Student: The target is an HTH araC/xylS-type domain-containing protein from Paenibacillus.

Target sequence: MIDLRRKKASHQLKNAHEQITSNVRTYIQEHLAEGISLQMIADHVGLHPVYLSKVYKTVTRETIGDYLYSLRMKRASYLLLNSDLKIADVSKELGFLAPPHFIKIFKKHFGCTPQEFRTR

Starting nanobody, numbered sequentially like the target: QVQLQESGGGLVQAGGSLRLSCAASGRGFIILMMGWFRQAPGTEREFVAAIEWDDGSTYYADSVKGRFTISIDKAKNTVYLQMNSLKPEDTAVYYCAAEVADRDSLYGLYWGQGTQVTVSS

Backbone model:
Amino acid sequence: MIDLRRKKASHQLKNAHEQITSNVRTYIQEHLAEGISLQMIADHVGLHPVYLSKVYKTVTRETIGDYLYSLRMKRASYLLLNSDLKIADVSKELGFLAPPHFIKIFKKHFGCTPQEFRTR
Amino acid sequence: QVQLQESGGGLVQAGGSLRLSCAASGRGFIILMMGWFRQAPGTEREFVAAIEWDDGSTYYADSVKGRFTISIDKAKNTVYLQMNSLKPEDTAVYYCAAEVADRDSLYGLYWGQGTQVTVSS
């Protein structure tokens, strides 16, 4: 009886933590263009920011910032190849503060500018 | 976690100058970039200027180049926007924005509440 209670409680906690990380990723995906902060995500999932960061890294083995970076680069490449959006508008869709900063980060990641990437 | 407080807005005659300030406060963050956006009634919020915190690289919208200068005081976690040769078209609410990082969790974009700038002809 006690052993079954501990097993059920442990399973429920693991499921809750996995659901939290899934909700974090969904929130980021849905609000990317608006800009995202740790506090906004924490408010959305109902957790303290420090605890959220710990849970996310424990479950996923990466930071929320690592996910955000990879998502931005993946979506950048998709938008460049599958739309006619201007580079500044691509930057805006990804939530970058300044379009020239997006170009700098993109070039560092892919080895070429967004415009060069699009014409390849 | 990060709070941004703008100041320095107001009413000014065309051709005049204003200096906006924005101080970042809070704990557990590293500033990557700060900047300014503006929004006039019935329009979308538009980029004005930004500055990289580390190396001081600056970026300006074409509409403000040569008239506006962005600068920082790292000791005060404060960004400034010196606005010269103001035109009625510069009338807007000006928003401070900051990109910040936390080594353990999050890159984030934070916004101030805005300060009104009105340029009369």

Tutor: All structures and effects on binding here are model predictions, with no experiment behind them.

Student: The first step makes two swaps in the binder, Tyr59→Lys and Leu106→Met. Tyr59 in CDR2 rests on the target's Pro100, and Leu106 in CDR3 on its Ser37, Leu38 and Ile64. What happens?

Tutor: Predicted binding is reduced, and the variant has no reliable pose. An aromatic ring and a branched side chain may fit these largely nonpolar spots better than flexible chains. The starting design remains the incumbent, our best so far.

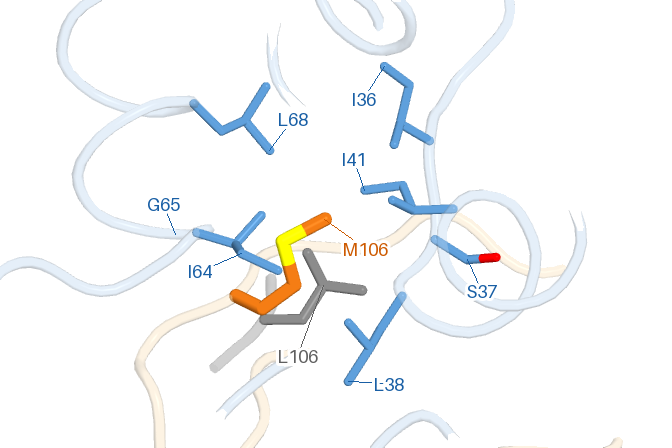
Leu106→Met near the target's Ser37, Leu38 and Ile64, with the old side chain gray, the new one orange and target residues blue. Each close-up shows one of several predicted models, with close polar atoms joined by dashes; the text follows the consensus of the predictions, so the two can differ.

Student: Next are Glu52→Lys and Tyr107→Ile. Glu52 in CDR2 forms a salt bridge with the target's Lys104. Tyr107 in CDR3 lies against its Leu68 and Arg72, hydrogen-bonding to the arginine.

Tutor: Predicted binding is essentially unchanged, so the incumbent stays. The pose is uncertain, which leaves only a hint that those contacts are dispensable.

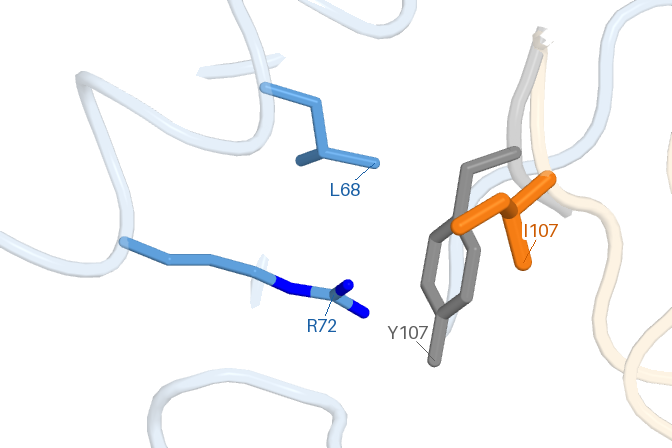
Tyr107→Ile beside the target's Leu68 and Arg72.

Student: What about Ser105→Gly with Tyr107→Ser? Ser105 in CDR3 grazes the target's Thr63 and Gly65, and Tyr107 has its Leu68 and Arg72 contacts.

Tutor: Predicted binding is improved, and this becomes the incumbent. Ser107 keeps a hydrogen bond to Arg72, Gly105 brushes Gly65, and the binder's Leu109 gains contact with the target's Gly95. Smaller residues may help the loop settle, though neither swap can be credited alone.

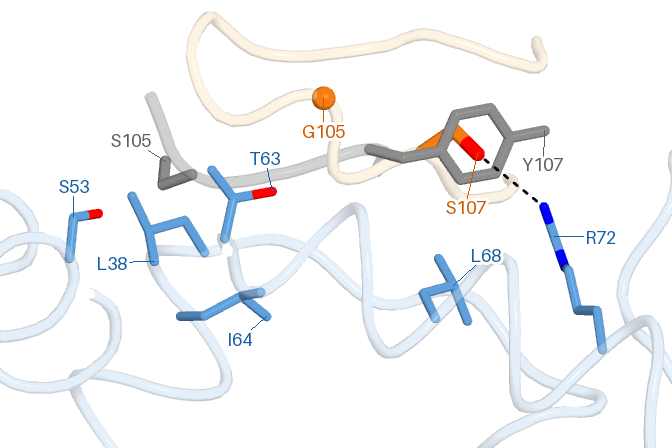
Ser105→Gly and Tyr107→Ser near the target's Thr63, Leu68 and Arg72.

Student: Now Gly35→Glu and Glu52→Gln. Gly35 in CDR1 just reaches the target's Leu97, while Glu52 pairs with its Lys104.

Tutor: Predicted binding is greatly reduced, with no trustworthy pose. Glutamate may be too large and charged to sit beside Leu97, and glutamine cannot form the salt bridge. This step cannot separate the two.

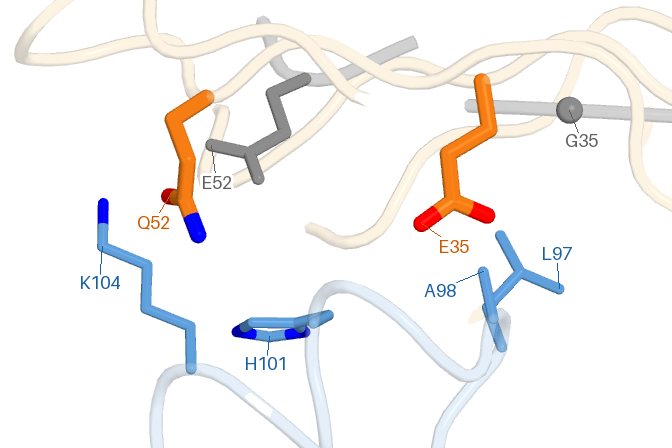
Gly35→Glu and Glu52→Gln near the target's Leu97 and Lys104.

Student: And Leu106→Tyr with Leu109→Thr, both in CDR3? Leu106 nestles among the target's Ser37, Leu38, Ile64, Gly65 and Leu68. Leu109 covers its Gly95, Phe96 and Leu97.

Tutor: The pair reduces predicted binding and leaves the pose unresolved. Tyrosine may crowd the site leucine fills, while threonine may be too short to cover Leu97.

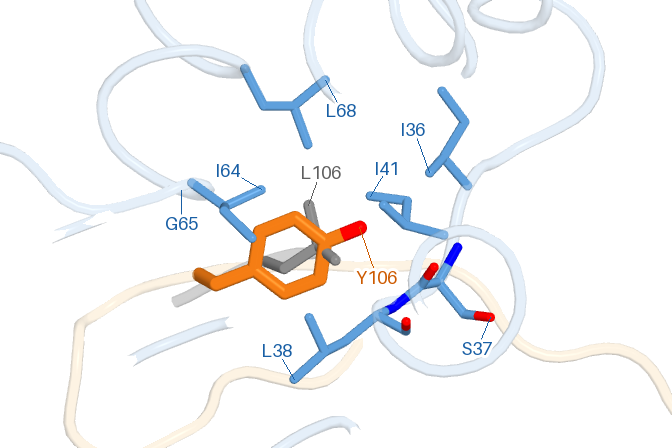
Leu106→Tyr among the target's Leu38, Ile64 and Leu68.

Student: Then come Gly35→His and Ala97→Trp. Gly35 and the binder's Ala97, at the base of CDR3, both lightly touch the target's Leu97.

Tutor: There is a large reduction in predicted binding, and no dependable pose. Both swaps put rings where almost no side chain stood, so they probably take space that Leu97 needs.

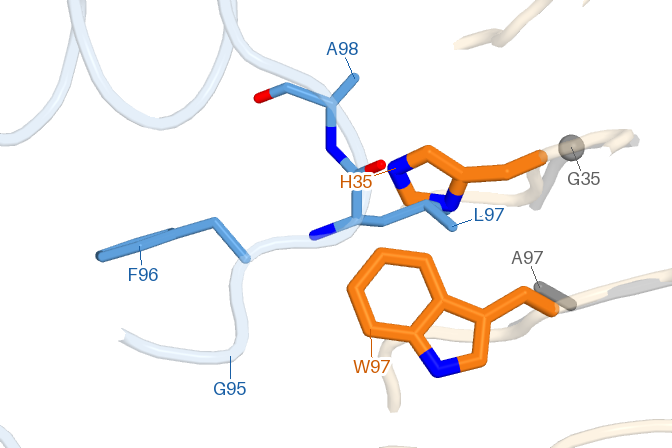
Gly35→His and Ala97→Trp, laid onto the earlier design's pose, near the target's Phe96 and Leu97.

Student: Suppose Met34→Trp accompanies Glu52→Gln. Met34 in CDR1 skims the target's Leu97, and Glu52 bridges to its Lys104.

Tutor: Predicted binding is about unchanged, and the incumbent holds. Trp34 also only skims Leu97, Gln52 finds no lasting partner, and small gains and losses occur elsewhere. The salt bridge looks expendable, which points to Gly35→Glu as the likelier problem in the earlier pairing.

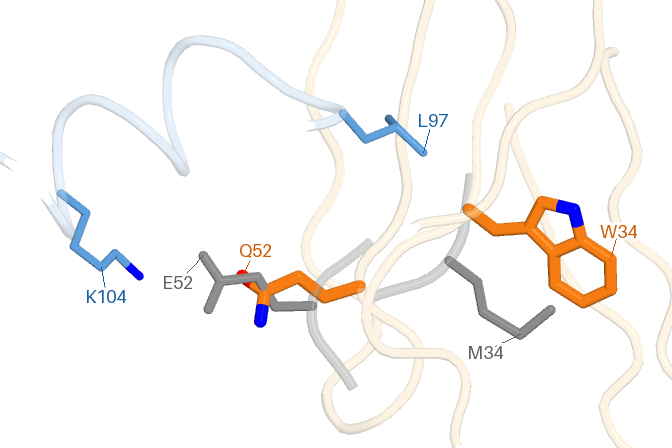
Met34→Trp and Glu52→Gln near the target's Leu97 and Lys104.

Student: How do Asp55→Glu and Leu106→Phe fare? Asp55 in CDR2 is in slight contact with the target's Lys104, and Leu106 sits in the Leu38 and Ile64 patch.

Tutor: Predicted binding is reduced. Glu55 does form a salt bridge with Lys104, and Phe106 extends to the target's Ile36 and Ile41. However, the binder's Glu99 and Ser107 both lose their bonds to the target's Arg72. The bigger ring may displace CDR3, so added contacts need not mean a better fit.

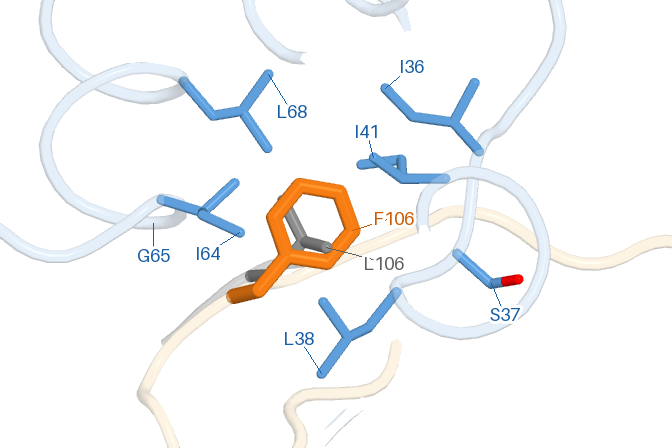
Leu106→Phe among the target's Ile36, Leu38, Ile41 and Ile64.

Student: Take Gly35→Thr with Asp104→Thr. Gly35 borders the target's Leu97. Asp104 in CDR3 hydrogen-bonds to its Ser53 and makes a backbone hydrogen bond with its Thr63.

Tutor: Predicted binding is sharply reduced, and no clear pose emerges. Threonine may not reproduce aspartate's bonding geometry. Also, each replacement of Gly35 has accompanied a large loss, suggesting there is little room there.

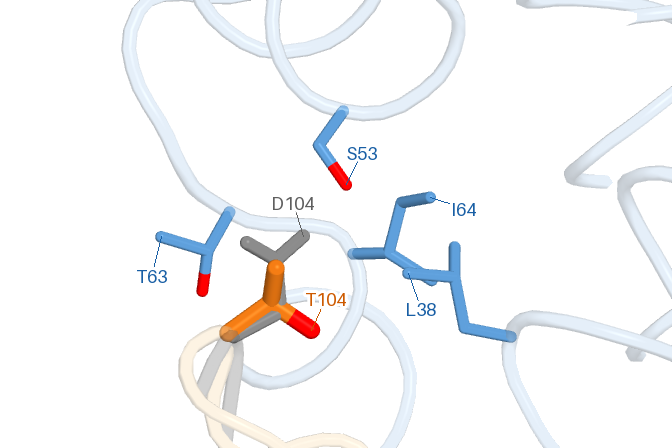
Asp104→Thr near the target's Ser53 and Thr63.

Student: What of Asp104→Asn and Gly108→Arg? Asp104 has those bonds to Ser53 and Thr63, and Gly108 in CDR3 grazes the target's Ile36.

Tutor: They leave predicted binding roughly unchanged, so neither is kept. Asn104 retains the Ser53 bond, touches the target's Leu38 and bonds backbone to backbone with its Gly65. Arg108 leans on the target's Met40, while the binder's Glu99 loses polar contacts. Shape and hydrogen bonding seem to matter more than charge at binder position 104.

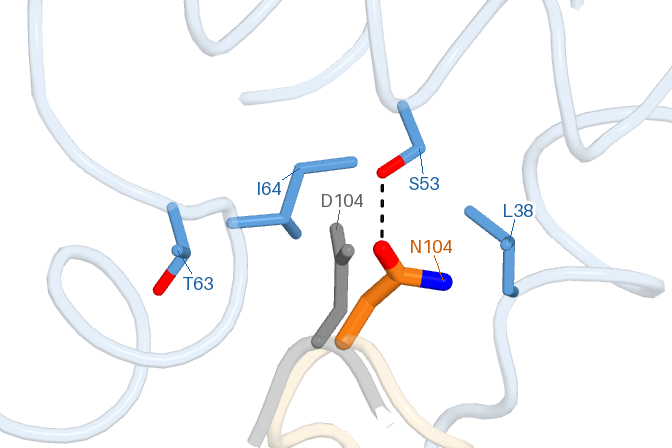
Asp104→Asn near the target's Leu38, Ser53 and Thr63.

Student: Next, Met33→Asp and Glu52→Tyr. Met33 in CDR1 lies against the target's Leu97 and His101, and Glu52 pairs with its Lys104.

Tutor: Predicted binding is greatly improved, giving a new incumbent. Asp33 hydrogen-bonds to the backbone of His101, and Tyr52 spreads across the target's Pro100, His101 and Lys104. The pose shifts, bringing the binder's Phe47 against the target's Ala88 and Pro99, and its Ala50 against Pro100, while bonds to Arg72 are lost. A backbone anchor beside a broad ring plausibly suits the start of this helix better than an exposed salt bridge, though the swaps share the credit.

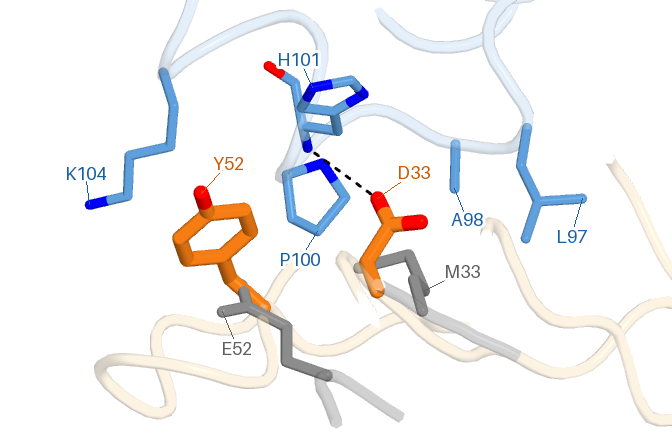
Met33→Asp and Glu52→Tyr near the target's Pro100, His101 and Lys104.

Student: From there, what do Asp55→Ala and Tyr59→Phe do? Asp55 now forms a salt bridge with the target's Lys104, and Tyr59 contacts its Ile87, Pro99, Pro100 and Ile103.

Tutor: They greatly reduce predicted binding. Ala55 has no stable contact, Phe59 keeps only the prolines, and the pose moves, costing Asp33 its backbone bond. The carboxylate, the hydroxyl or both may help hold the binder in place.

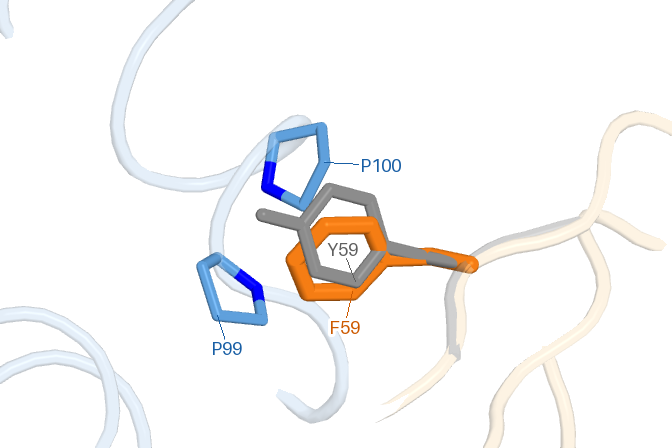
Tyr59→Phe by the target's Pro99 and Pro100, with the old binder laid onto the new pose.

Student: Consider Tyr52→Arg with Leu106→Phe. Tyr52 covers the target's Pro100, His101 and Lys104, and Leu106 occupies the Leu38 and Ile64 patch.

Tutor: Predicted binding is much reduced. Arg52 gives up Pro100 and His101 and puts a positive charge near Lys104, where repulsion is likely. Phe106 adds the target's Ile41, but Asp33 loses its backbone bond and Phe47 leaves Ala88 and Pro99.

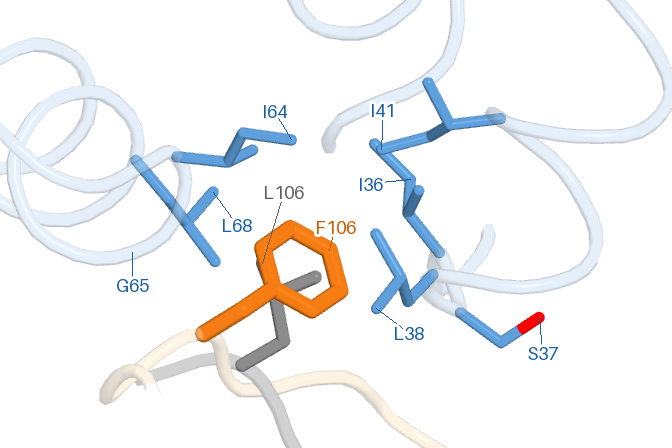
Leu106→Phe near the target's Leu38, Ile41 and Ile64.

Student: And Tyr52→Met with Asp104→Arg? Tyr52 has the same partners. The binder's Asp104 touches the target's Leu38 and bonds with its Ser53, Thr63 and Gly65.

Tutor: The reduction in predicted binding is large, and the pose cannot be trusted. Methionine lacks tyrosine's flat face, and arginine is probably too long for a site that accommodates aspartate or asparagine.

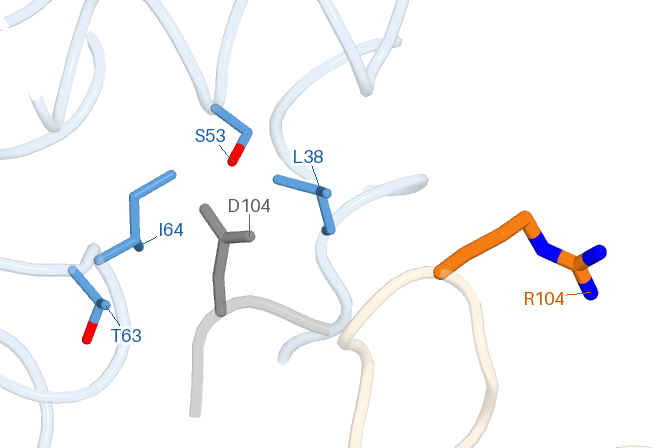
Tyr52→Met's partner swap, Asp104→Arg, laid onto the earlier design's pose near the target's Leu38, Ser53 and Thr63.

Student: Now Asp55→Gly and Leu106→Phe. Asp55 pairs with the target's Lys104, and Leu106 rests by its Leu38, Ile64 and Leu68.

Tutor: Predicted binding is strongly reduced. Gly55 holds nothing steadily, Phe106 again reaches Ile41, and the binder shifts, losing Asp33's backbone bond. That bond also vanishes in the Ala55 variant, so the salt bridge may help support it. Phe106 could contribute too, since it only ever accompanies losses.

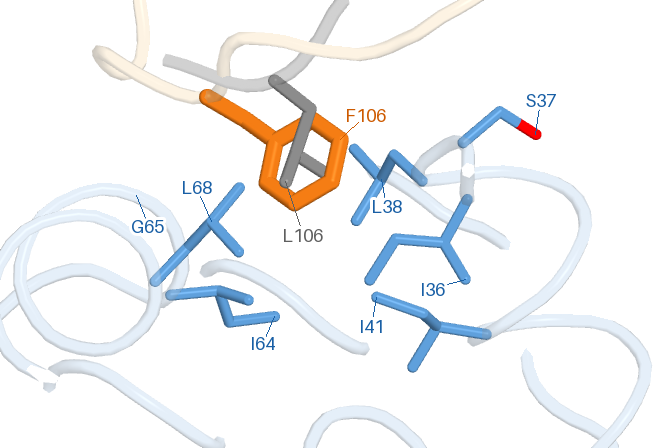
Leu106→Phe beside the target's Leu38, Ile41 and Leu68.

Student: What about Asp55→Ser and Glu99→Asp? Asp55 bridges to the target's Lys104. Glu99 in CDR3 lies against its Leu97 and His101, hydrogen-bonding to Leu97's backbone and to His101.

Tutor: Here predicted binding is greatly reduced, without a credible pose. Serine removes the charge facing Lys104, and aspartate, one carbon shorter than glutamate, may fall short of Glu99's partners.

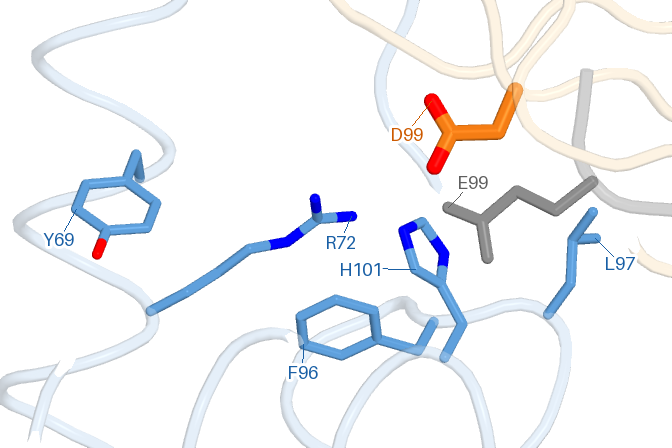
Glu99→Asp near the target's Leu97 and His101.

Student: Then Arg103→Asp and Leu109→Lys, both in CDR3. Arg103 leans on the target's Leu38, and Leu109 on its Leu97.

Tutor: Predicted binding is improved, and the variant takes over as incumbent. Lys109 still lies along Leu97 and adds a hydrogen bond to the backbone of the target's Gly95. Lysine can offer both a nonpolar stem and a polar tip, which may explain the gain. Asp103 hardly touches Leu38, so contacts do not reveal its contribution.

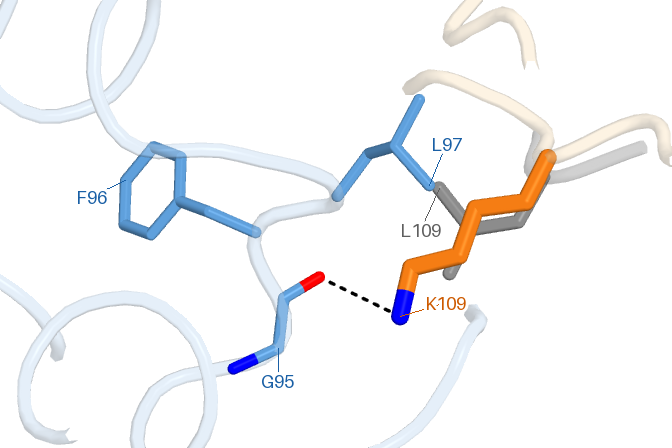
Leu109→Lys near the target's Gly95, Phe96 and Leu97.

Student: How about Asp33→Glu with Tyr52→Ser? Asp33 touches the target's Pro100 and His101 and bonds to the histidine's backbone. Tyr52 covers both, along with Lys104.

Tutor: Predicted binding is reduced, so the incumbent stands. Glu33 keeps the backbone bond and adds one to the target's Ala98, but Ser52 only brushes Pro100. The binder's Asp54 takes over the Lys104 salt bridge from Asp55, and Glu99 loses its bond to His101. Losing the ring's coverage seems the likelier cause.

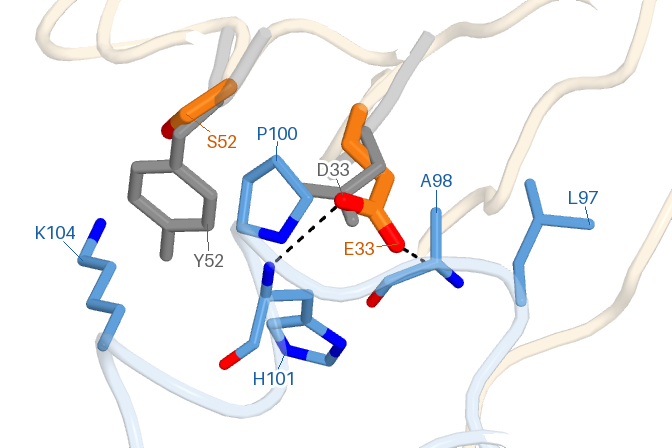
Asp33→Glu and Tyr52→Ser near the target's Ala98, Pro100, His101 and Lys104.

Student: Which design is best overall?

Tutor: The one carrying Met33→Asp, Glu52→Tyr, Arg103→Asp, Ser105→Gly, Tyr107→Ser and Leu109→Lys. Its predicted binding is greatly improved over the start, and its interface is modelled with confidence.

Final sequence: QVQLQESGGGLVQAGGSLRLSCAASGRGFIILDMGWFRQAPGTEREFVAAIYWDDGSTYYADSVKGRFTISIDKAKNTVYLQMNSLKPEDTAVYYCAAEVADDDGLSGKYWGQGTQVTVSS

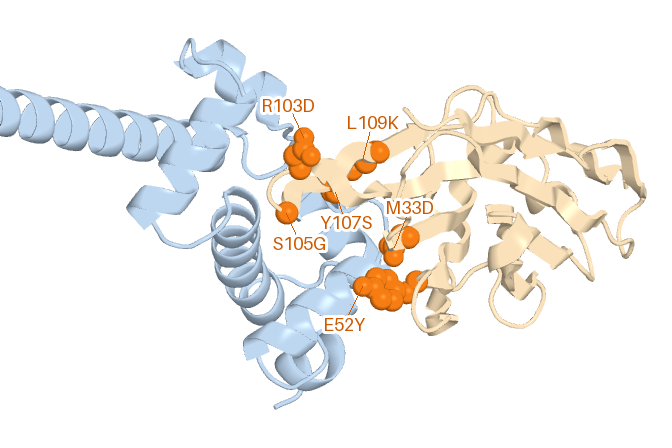
The whole final complex, with the target pale blue, the binder pale orange and side chains that differ from the start as orange spheres.

Student: So what does this target want from a binder?

Tutor: The predictions favor covering two patches. On the first, the target's Leu97 is surrounded by the binder's Phe37, Ala97, Glu99, Lys109 and Trp111, with Glu99 and Lys109 long enough to bond to the target's backbone. The neighboring Pro99, Pro100 and His101 suit aromatic rings at binder positions 47, 52 and 59, plus an acid at 33 to bond with His101's backbone. Asp55 supplies the negative charge for the target's Lys104.

On the second patch, they favor leucine at binder position 106 against the target's Leu38 and Ile64, aspartate or asparagine at 104 for its Ser53, and small residues at 105 and 107.

They disfavor enlarging the binder's Gly35 or Ala97, putting a ring at 106, shortening Glu99, removing the charge at 55, or replacing Tyr52 with a small, flexible or positive side chain. Because the swaps come in pairs, each single-position preference remains an inference.